An arginine sits on a helix of the ribonuclease VapC from Synechococcales, offering a charged tip and a long, greasy stem. Our nanobody was modelled against that helix and the surface around it. Every structure and outcome here was computed, and none has experimental support.

The target was this sequence: MSLPLALDTNVLVRLLTNDDPEQAERAAHLIDGSSACFVPITVTLELEWVLRGAYRLSPEVVIRAFEGLMAIPQVHLEHDDQVLNALEWHRHGLDFADSLHLARSEGCRALISFDRSLARCAAGLGLTPAVEEP

The starting nanobody, numbered sequentially along the chain, was this: QVQLVESGGGLVQAGGSLRLSCAASGSISNIFRMGWYRQAPGKQRELVAVIIAGTQTIYADSVEGRSTISSDNAKNTVYLQLSSLKPEDTAVYYCNALVFGSSGERPLYNYWGQGTQVTVSS

Predicted starting complex, target first:
Amino acid sequence: MSLPLALDTNVLVRLLTNDDPEQAERAAHLIDGSSACFVPITVTLELEWVLRGAYRLSPEVVIRAFEGLMAIPQVHLEHDDQVLNALEWHRHGLDFADSLHLARSEGCRALISFDRSLARCAAGLGLTPAVEEP
Amino acid sequence: QVQLVESGGGLVQAGGSLRLSCAASGSISNIFRMGWYRQAPGKQRELVAVIIAGTQTIYADSVEGRSTISSDNAKNTVYLQLSSLKPEDTAVYYCNALVFGSSGERPLYNYWGQGTQVTVSS
């Protein structure tokens, strides 16, 4: 088994938006021809930010993009179970970055934050670990 | 297999309008995006408009305010309405679709149509 190829944010952006059709075609061809592609968790975080900020995509469309990527058999997102949780919490109104931070805090006593809105929303959804101020 | 069939191209006078259509068929259970691109002689293919998830649109600056992309999801068809056409809009217009495969031979389909010529006379 060969080592996987890591995919950078811009590769995924080109594929999903096709704003540069030549690069998008190369990205699709690469993924279809590969045995394994890996998406680092930092790329997952950046991808949402770019799609929302630069492309003005709604949470629903962004979630659908991630679901599509995760359904590709050779594409593996780092900590995909935690990404799935973060996507679900995002669907319920939490900011994606906050959701991912909380998902990655699994096993911690608490996520410490000054963001009272985050703490309130996380508590309302019954999420763990608790979000607490210092 | 996904097939994209463009129609609606032709010769039009400057200031006029055209409506382009692109119908998708085949293994199309999960179309993520469809869009329109154009290529003028001697130039690179460029974005005109894309509709993502049947709901959200992105337009190139060159056609903003003069174009509208829309979809008929029941027919898996997207339309590009072009108005206030200029000779600079003369190009071959291509349809593109990204389809996430739900089953079958390939998990990812990035397809291009054959193109339809739009010629704007002065």
């Amino acid at each position: 088994m060969s080592l996987p190829l890591a995919l950078d944010t811009n590769v995924l952006v080109r594929l999903l938006t096709n704003d540069d059709p030549e690069q998008a075609e190369r990205a699709a061809h690469l993924i279809d021809g590969s045995s394994a592609c890996f998406v680092p968790i930092t790329v997952t975080l950046e991808l949402e930010w770019v799609l929302r900020g630069a492309y003005r995509l709604s949470p629903e469309v962004v979630i659908r993009a991630f679901e599509g990527l995760m359904a590709i058999p050779q594409v593996h997102l780092e900590h995909d179970d935690q990404v799935l949780n973060a996507l679900e919490w995002h669907r319920h109104g939490l900011d994606f970055a906050d959701s991912l931070h909380l998902a990655r805090s699994e096993g911690c006593r608490a996520l410490i934050s000054f963001d009272r809105s985050l703490a309130r929303c996380a508590a309302g959804l019954g999420l763990t670990p608790a979000v607490e101020e210092p | 297999q996904v097939q994209l069939v463009e129609s609606g191209g032709g010769l039009v006078q400057a200031g006029g309008s055209l409506r382009l259509s692109c119908a998708a068929s085949g293994s199309i259970s999960n179309i993520f995006r469809m869009g329109w691109y154009r290529q003028a002689p001697g130039k690179q293919r460029e974005l005109v408009a894309v509709i993502i998830a049947g709901t959200q649109t992105i337009y190139a600056d060159s056609v903003e305010g003069r174009s509208t992309i829309s979809s008929d999801n029941a027919k898996n068809t997207v339309y590009l309405q072009l108005s206030s056409l200029k000779p600079e809009d003369t190009a071959v217009y291509y349809c593109n679709a990204l389809v996430f495969g739900s089953s079958g031979e390939r998990p990812l389909y990035n397809y291009w149509g054959q193109g339809t010529q739009v010629t704007v006379s002065s």

That arginine was the target's Arg64, and CDR1 lay against it. CDR2 covered the target's stretch from Tyr55 to Val61, while CDR3 reached its Leu15 and Ile72. Each variant was built on the best design so far, the template. Swapped residues are always the binder's, and the partners they touch are the target's.

We began with Gln56→Asp/Leu98→Trp/Glu105→Ser. In CDR2, Gln56 had hydrogen-bonded to the target's Ser58 and Arg56 backbone. In CDR3, Leu98 had rested on Leu15, and Glu105 had no stable partner. Predicted binding rose, and this became the template. Asp56 kept the bonds to Ser58, Trp98 stayed on Leu15, Ser105 remained free, and the binder's Ile58 gained the target's Thr17. No single swap could claim the credit.

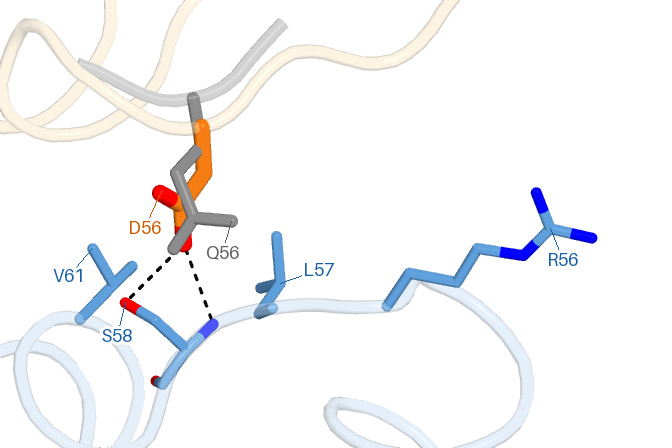
Gln56→Asp beside target Arg56, Leu57, Ser58 and Val61, with the old side chain gray, the new one orange and the target blue. Only one of the repeated predictions is pictured each time, with dashes for its possible hydrogen bonds; the text counts only contacts that most of the models share.

Next came Asp56→Thr, where the aspartate had bonded to both the side chain and backbone of Ser58. Of the two designs, the template was by far the better predicted binder. Threonine touched only Leu57. Its short, branched side chain probably could not place an oxygen where Ser58 needed one.

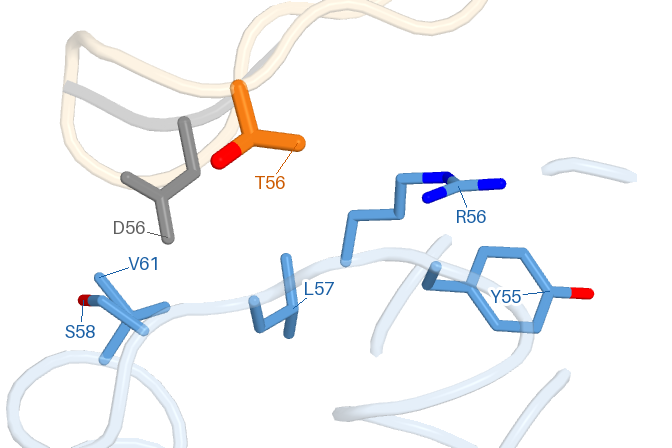
Asp56→Thr with target Tyr55, Arg56, Leu57, Ser58 and Val61.

Ile52→Lys changed a CDR2 residue that had nestled against the target's Leu57 and Val61. Computed binding was sharply reduced, and no reliable pose emerged. Burying a charge against those hydrophobic side chains was the likely cost.

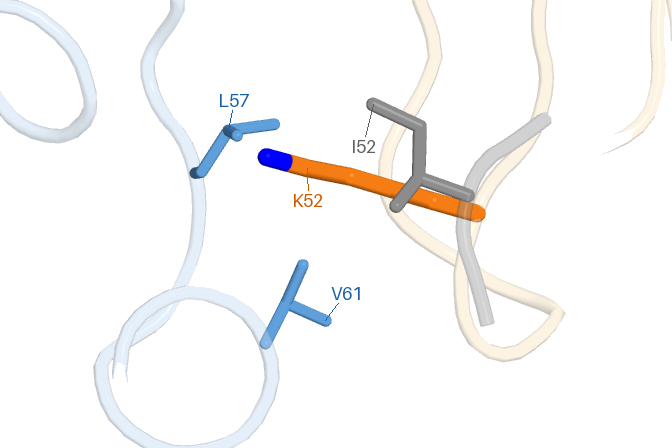
Ile52→Lys near target Leu57 and Val61, with the variant laid onto the earlier pose.

We then tried Leu108→Arg in CDR3, where leucine had leaned on the target's Glu25. Binding rose in the model, and the arginine was carried forward. It made no persistent contact, so the contacts did not explain the gain.

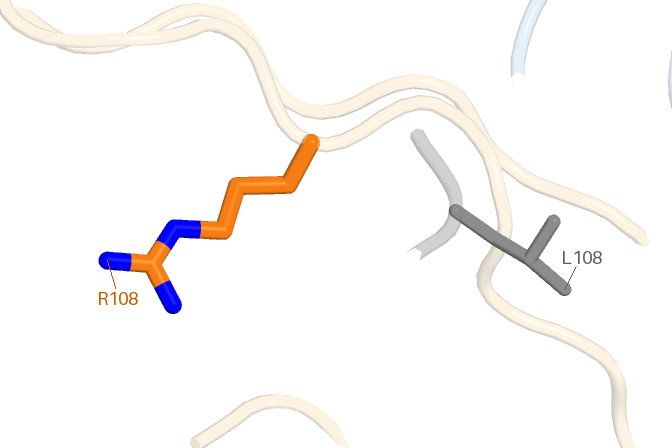
Leu108→Arg, with the old binder laid onto the new pose and no target residue close enough to draw.

In Arg33→Pro/Thr55→Asn/Tyr109→Phe, CDR1's arginine had bonded to the target's backbone at Leu15 and Leu16. Thr55 had grazed Val61, and Tyr109 had no regular partner. The comparison favored the template by a wide predicted margin. Asn55 settled on Val61 and Phe109 stayed free. Proline still touched Thr17 and Asn18 but could donate no hydrogen bond, which may have contributed.

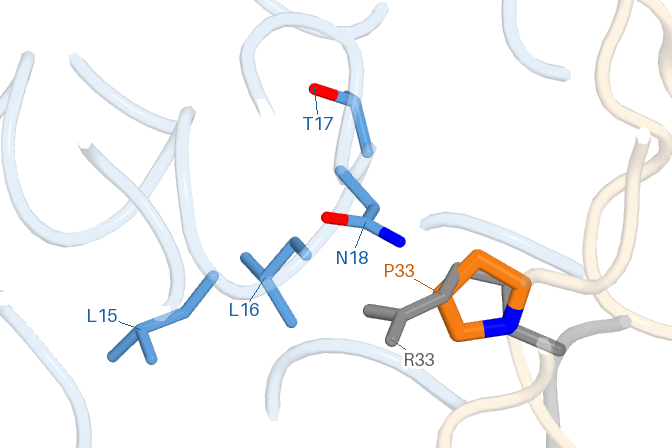
Arg33→Pro with target Leu15, Leu16, Thr17 and Asn18.

Arg33→Gln/Thr55→Glu/Pro107→Ser replaced the same two residues, along with a CDR3 proline that had brushed the target's Ala71. Modelled binding improved, giving a new template with a shifted pose. Gln33 bonded to the backbone of Thr17. Ser107 bonded to Asp32 and the Ala28 backbone, and lay against Ile31 and Ile72. Glu55 touched Val61, though near the like charge of Glu60. The new hydrogen bonds plausibly helped, but the swaps came together.

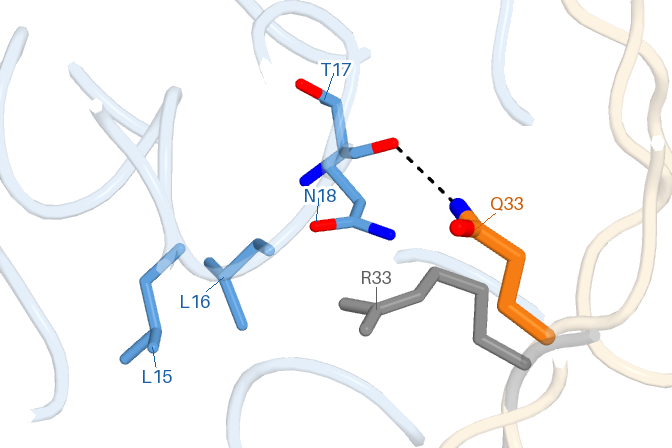
Arg33→Gln with target Leu15, Leu16, Thr17 and Asn18.

Phe100→Leu/Gly101→Asp/Arg108→Ile followed. Phe100 had covered the target's Leu16, Ala65 and Gly68, and Gly101 had skimmed Ala71 and Ile72. In this template, Arg108 had a salt bridge to Glu25 and a hydrogen bond to Asn18. Predicted binding dropped steeply. Leu100 reached only Gly68, and Asp101 found no partner. Ile108 gained hydrophobic neighbors, including Leu15 and Ile31, which apparently did not make up for the lost ring and polar contacts.

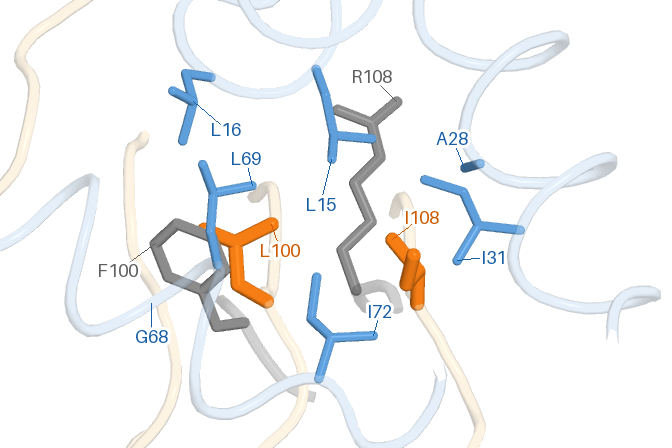
Arg108→Ile and Phe100→Leu with target Leu15, Leu16, Ala28, Ile31, Gly68, Leu69 and Ile72.

Phe32→His altered the CDR1 ring that had lain on the target's Arg64 and Ala65. Between template and variant, the model strongly preferred the template. Histidine only grazed Leu16, the pose moved, and the binder's Phe100 lost Leu16 and Ala65. A smaller, more polar ring seemed a poor match for the arginine's stem and the alanine beside it.

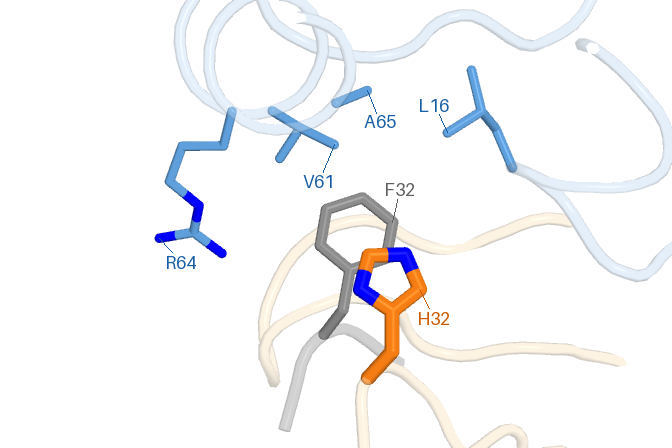
Phe32→His with target Leu16, Val61, Arg64 and Ala65.

With Ala53→Gly/Asp56→Lys/Asn96→Gly, we changed residues that had touched the target's Arg64, Ser58 and Asn18, respectively. Expected binding was greatly reduced. The pose shifted, the glycines kept little or no contact, and Lys56 lay along Tyr55, Arg56 and Leu57 without bonding to Ser58. Loosening several anchors at once probably accounted for the loss.

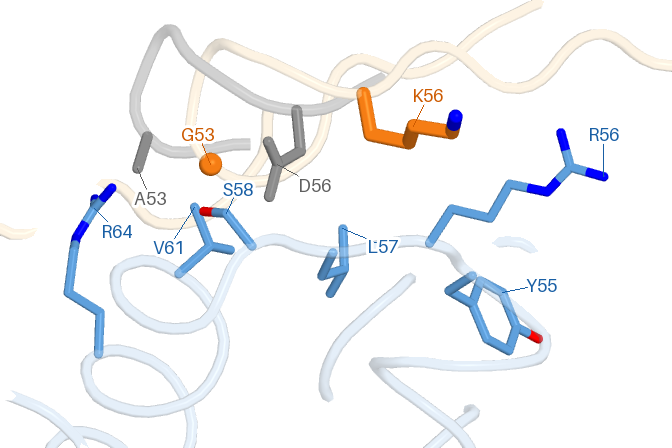
Asp56→Lys and Ala53→Gly with target Tyr55, Arg56, Leu57, Ser58, Val61 and Arg64.

We tried Phe32→Leu/Asp56→Ala/Ser102→Phe, replacing the ring on Arg64, the partner of Ser58, and a serine that had just reached the target's Ala71 and Pro73. Binding fell heavily in the model, which found no trustworthy pose. Alanine could not have kept the aspartate's side-chain bonds, but the blame could not be divided.

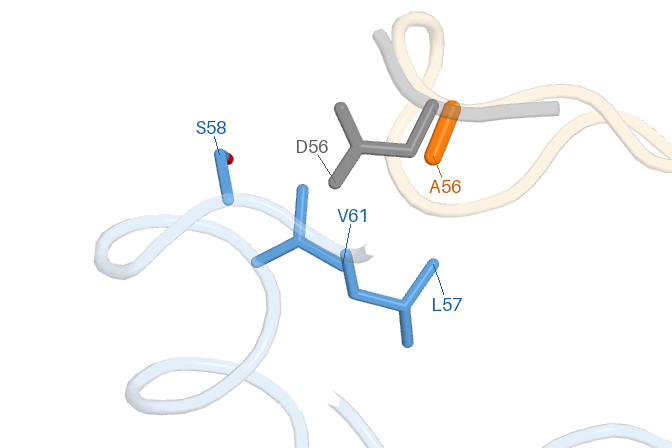
Asp56→Ala with target Leu57, Ser58 and Val61.

Gln33→Tyr/Asp56→Ser/Arg108→Lys involved three polar contacts, to the target's Thr17, Ser58 and Glu25. The template came out far ahead in predicted binding. Tyr33 bonded to Asn18 instead, Ser56 touched only Val61, and Lys108 held nothing steadily. Keeping a polar group or a charge was seemingly not enough without the reach and geometry.

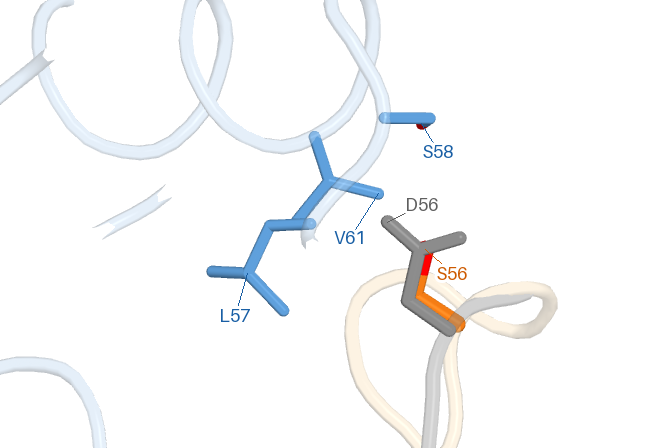
Asp56→Ser with target Leu57, Ser58 and Val61.

Gln33→Arg restored the starting residue where glutamine had bonded to the target's Thr17 backbone. Computed binding was much reduced. Arginine lay on Thr17 and Asn18 without recovering its earlier backbone bonds, and the binder's Asn96 and Trp98 both lost Asn18. This single swap showed that the template favored glutamine, perhaps because the longer residue disturbed its neighbors.

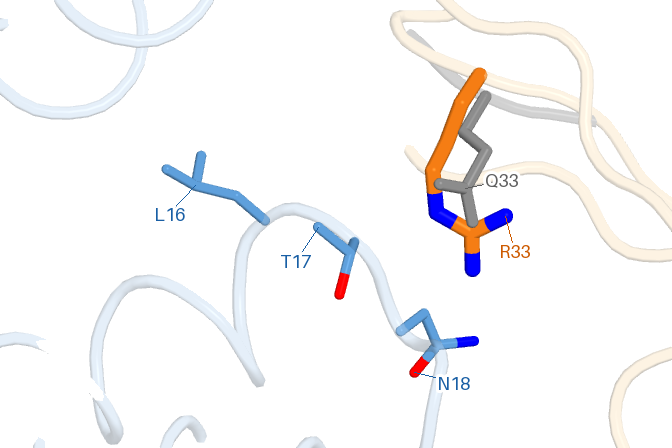
Gln33→Arg with target Leu16, Thr17 and Asn18.

In Phe32→Glu/Thr57→Leu/Gly101→Tyr, the phenylalanine had rested on the target's Arg64 and Ala65, while the other two had lightly touched Tyr55 and the Ala71–Ile72 pair. Predicted binding dropped a long way. The pose moved, Tyr101 met Ile72, and the new leucine still only skimmed Tyr55. Glu32 formed no lasting contact, suggesting that an opposite charge near Arg64 could not replace the ring.

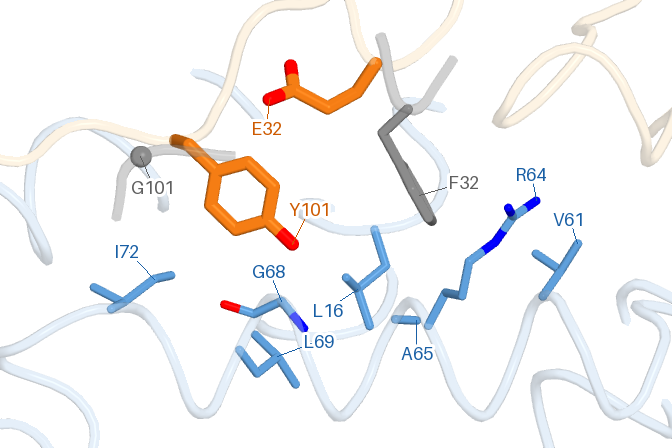
Gly101→Tyr and Phe32→Glu with target Leu16, Val61, Arg64, Ala65, Gly68, Leu69 and Ile72.

Phe32→Leu/Arg106→Gln/Ser107→Glu changed that ring again, plus an arginine that had brushed the target's Asp32 and the serine bonded to it. Of the two designs, the template was much the stronger predicted binder. Leu32 kept Arg64 and Ala65, and Gln106 grazed Ile72 and Pro73. Glu107 lost all the serine's contacts, possibly because it was too large and was repelled by Asp32.

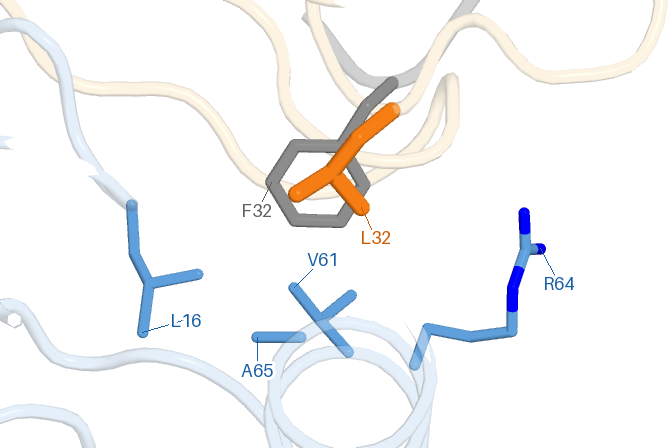
Phe32→Leu with target Leu16, Val61, Arg64 and Ala65.

Arg108→Met replaced the partner of the target's Glu25 and Asn18 with a long, uncharged side chain. Modelled binding was reduced, though less severely than in the other losses. Methionine lay on Leu15, without a salt bridge or hydrogen bond. Those polar contacts probably mattered here, although arginine's earlier gain had come without them.

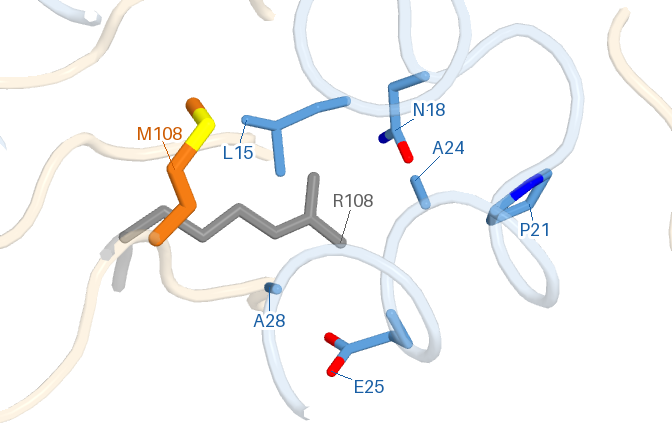
Arg108→Met with target Leu15, Asn18, Pro21, Ala24, Glu25 and Ala28.

The best design therefore carried Arg33→Gln/Thr55→Glu/Gln56→Asp/Leu98→Trp/Glu105→Ser/Pro107→Ser/Leu108→Arg. Its interface was confidently modelled, and its predicted binding was far better than at the start.

This was its sequence: QVQLVESGGGLVQAGGSLRLSCAASGSISNIFQMGWYRQAPGKQRELVAVIIAGEDTIYADSVEGRSTISSDNAKNTVYLQLSSLKPEDTAVYYCNAWVFGSSGSRSRYNYWGQGTQVTVSS

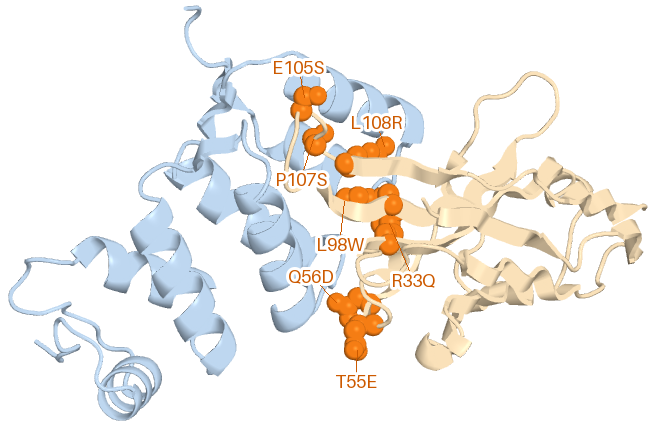
The final complex, with the target pale blue, the binder pale orange and the changed side chains as orange spheres.

So what did this target want? On the evidence of single swaps, the predictions favored binder Phe32 over the target's Arg64 and Ala65, and hydrophobic Ile52 against Leu57 and Val61. They also favored Asp56 bonding to Ser58, Gln33 reaching the Thr17 backbone, and Arg108 near Glu25 and Asn18.

Support was less direct for a small hydroxyl at binder position 107 beside the target's Asp32, for aromatic Trp98 and Phe100 around its Leu16, and for Asn96 bonding to its Asn18, because those positions changed only in company. Framework Tyr37, Leu47 and Trp112 met the target's Asn18, Asp19 and Pro21, but were never varied.

In the binder, the predictions argued against lysine at 52, histidine at 32, arginine at 33 in the final setting, a purely hydrophobic residue at 108, and side chains at 56 that let go of the target's Ser58.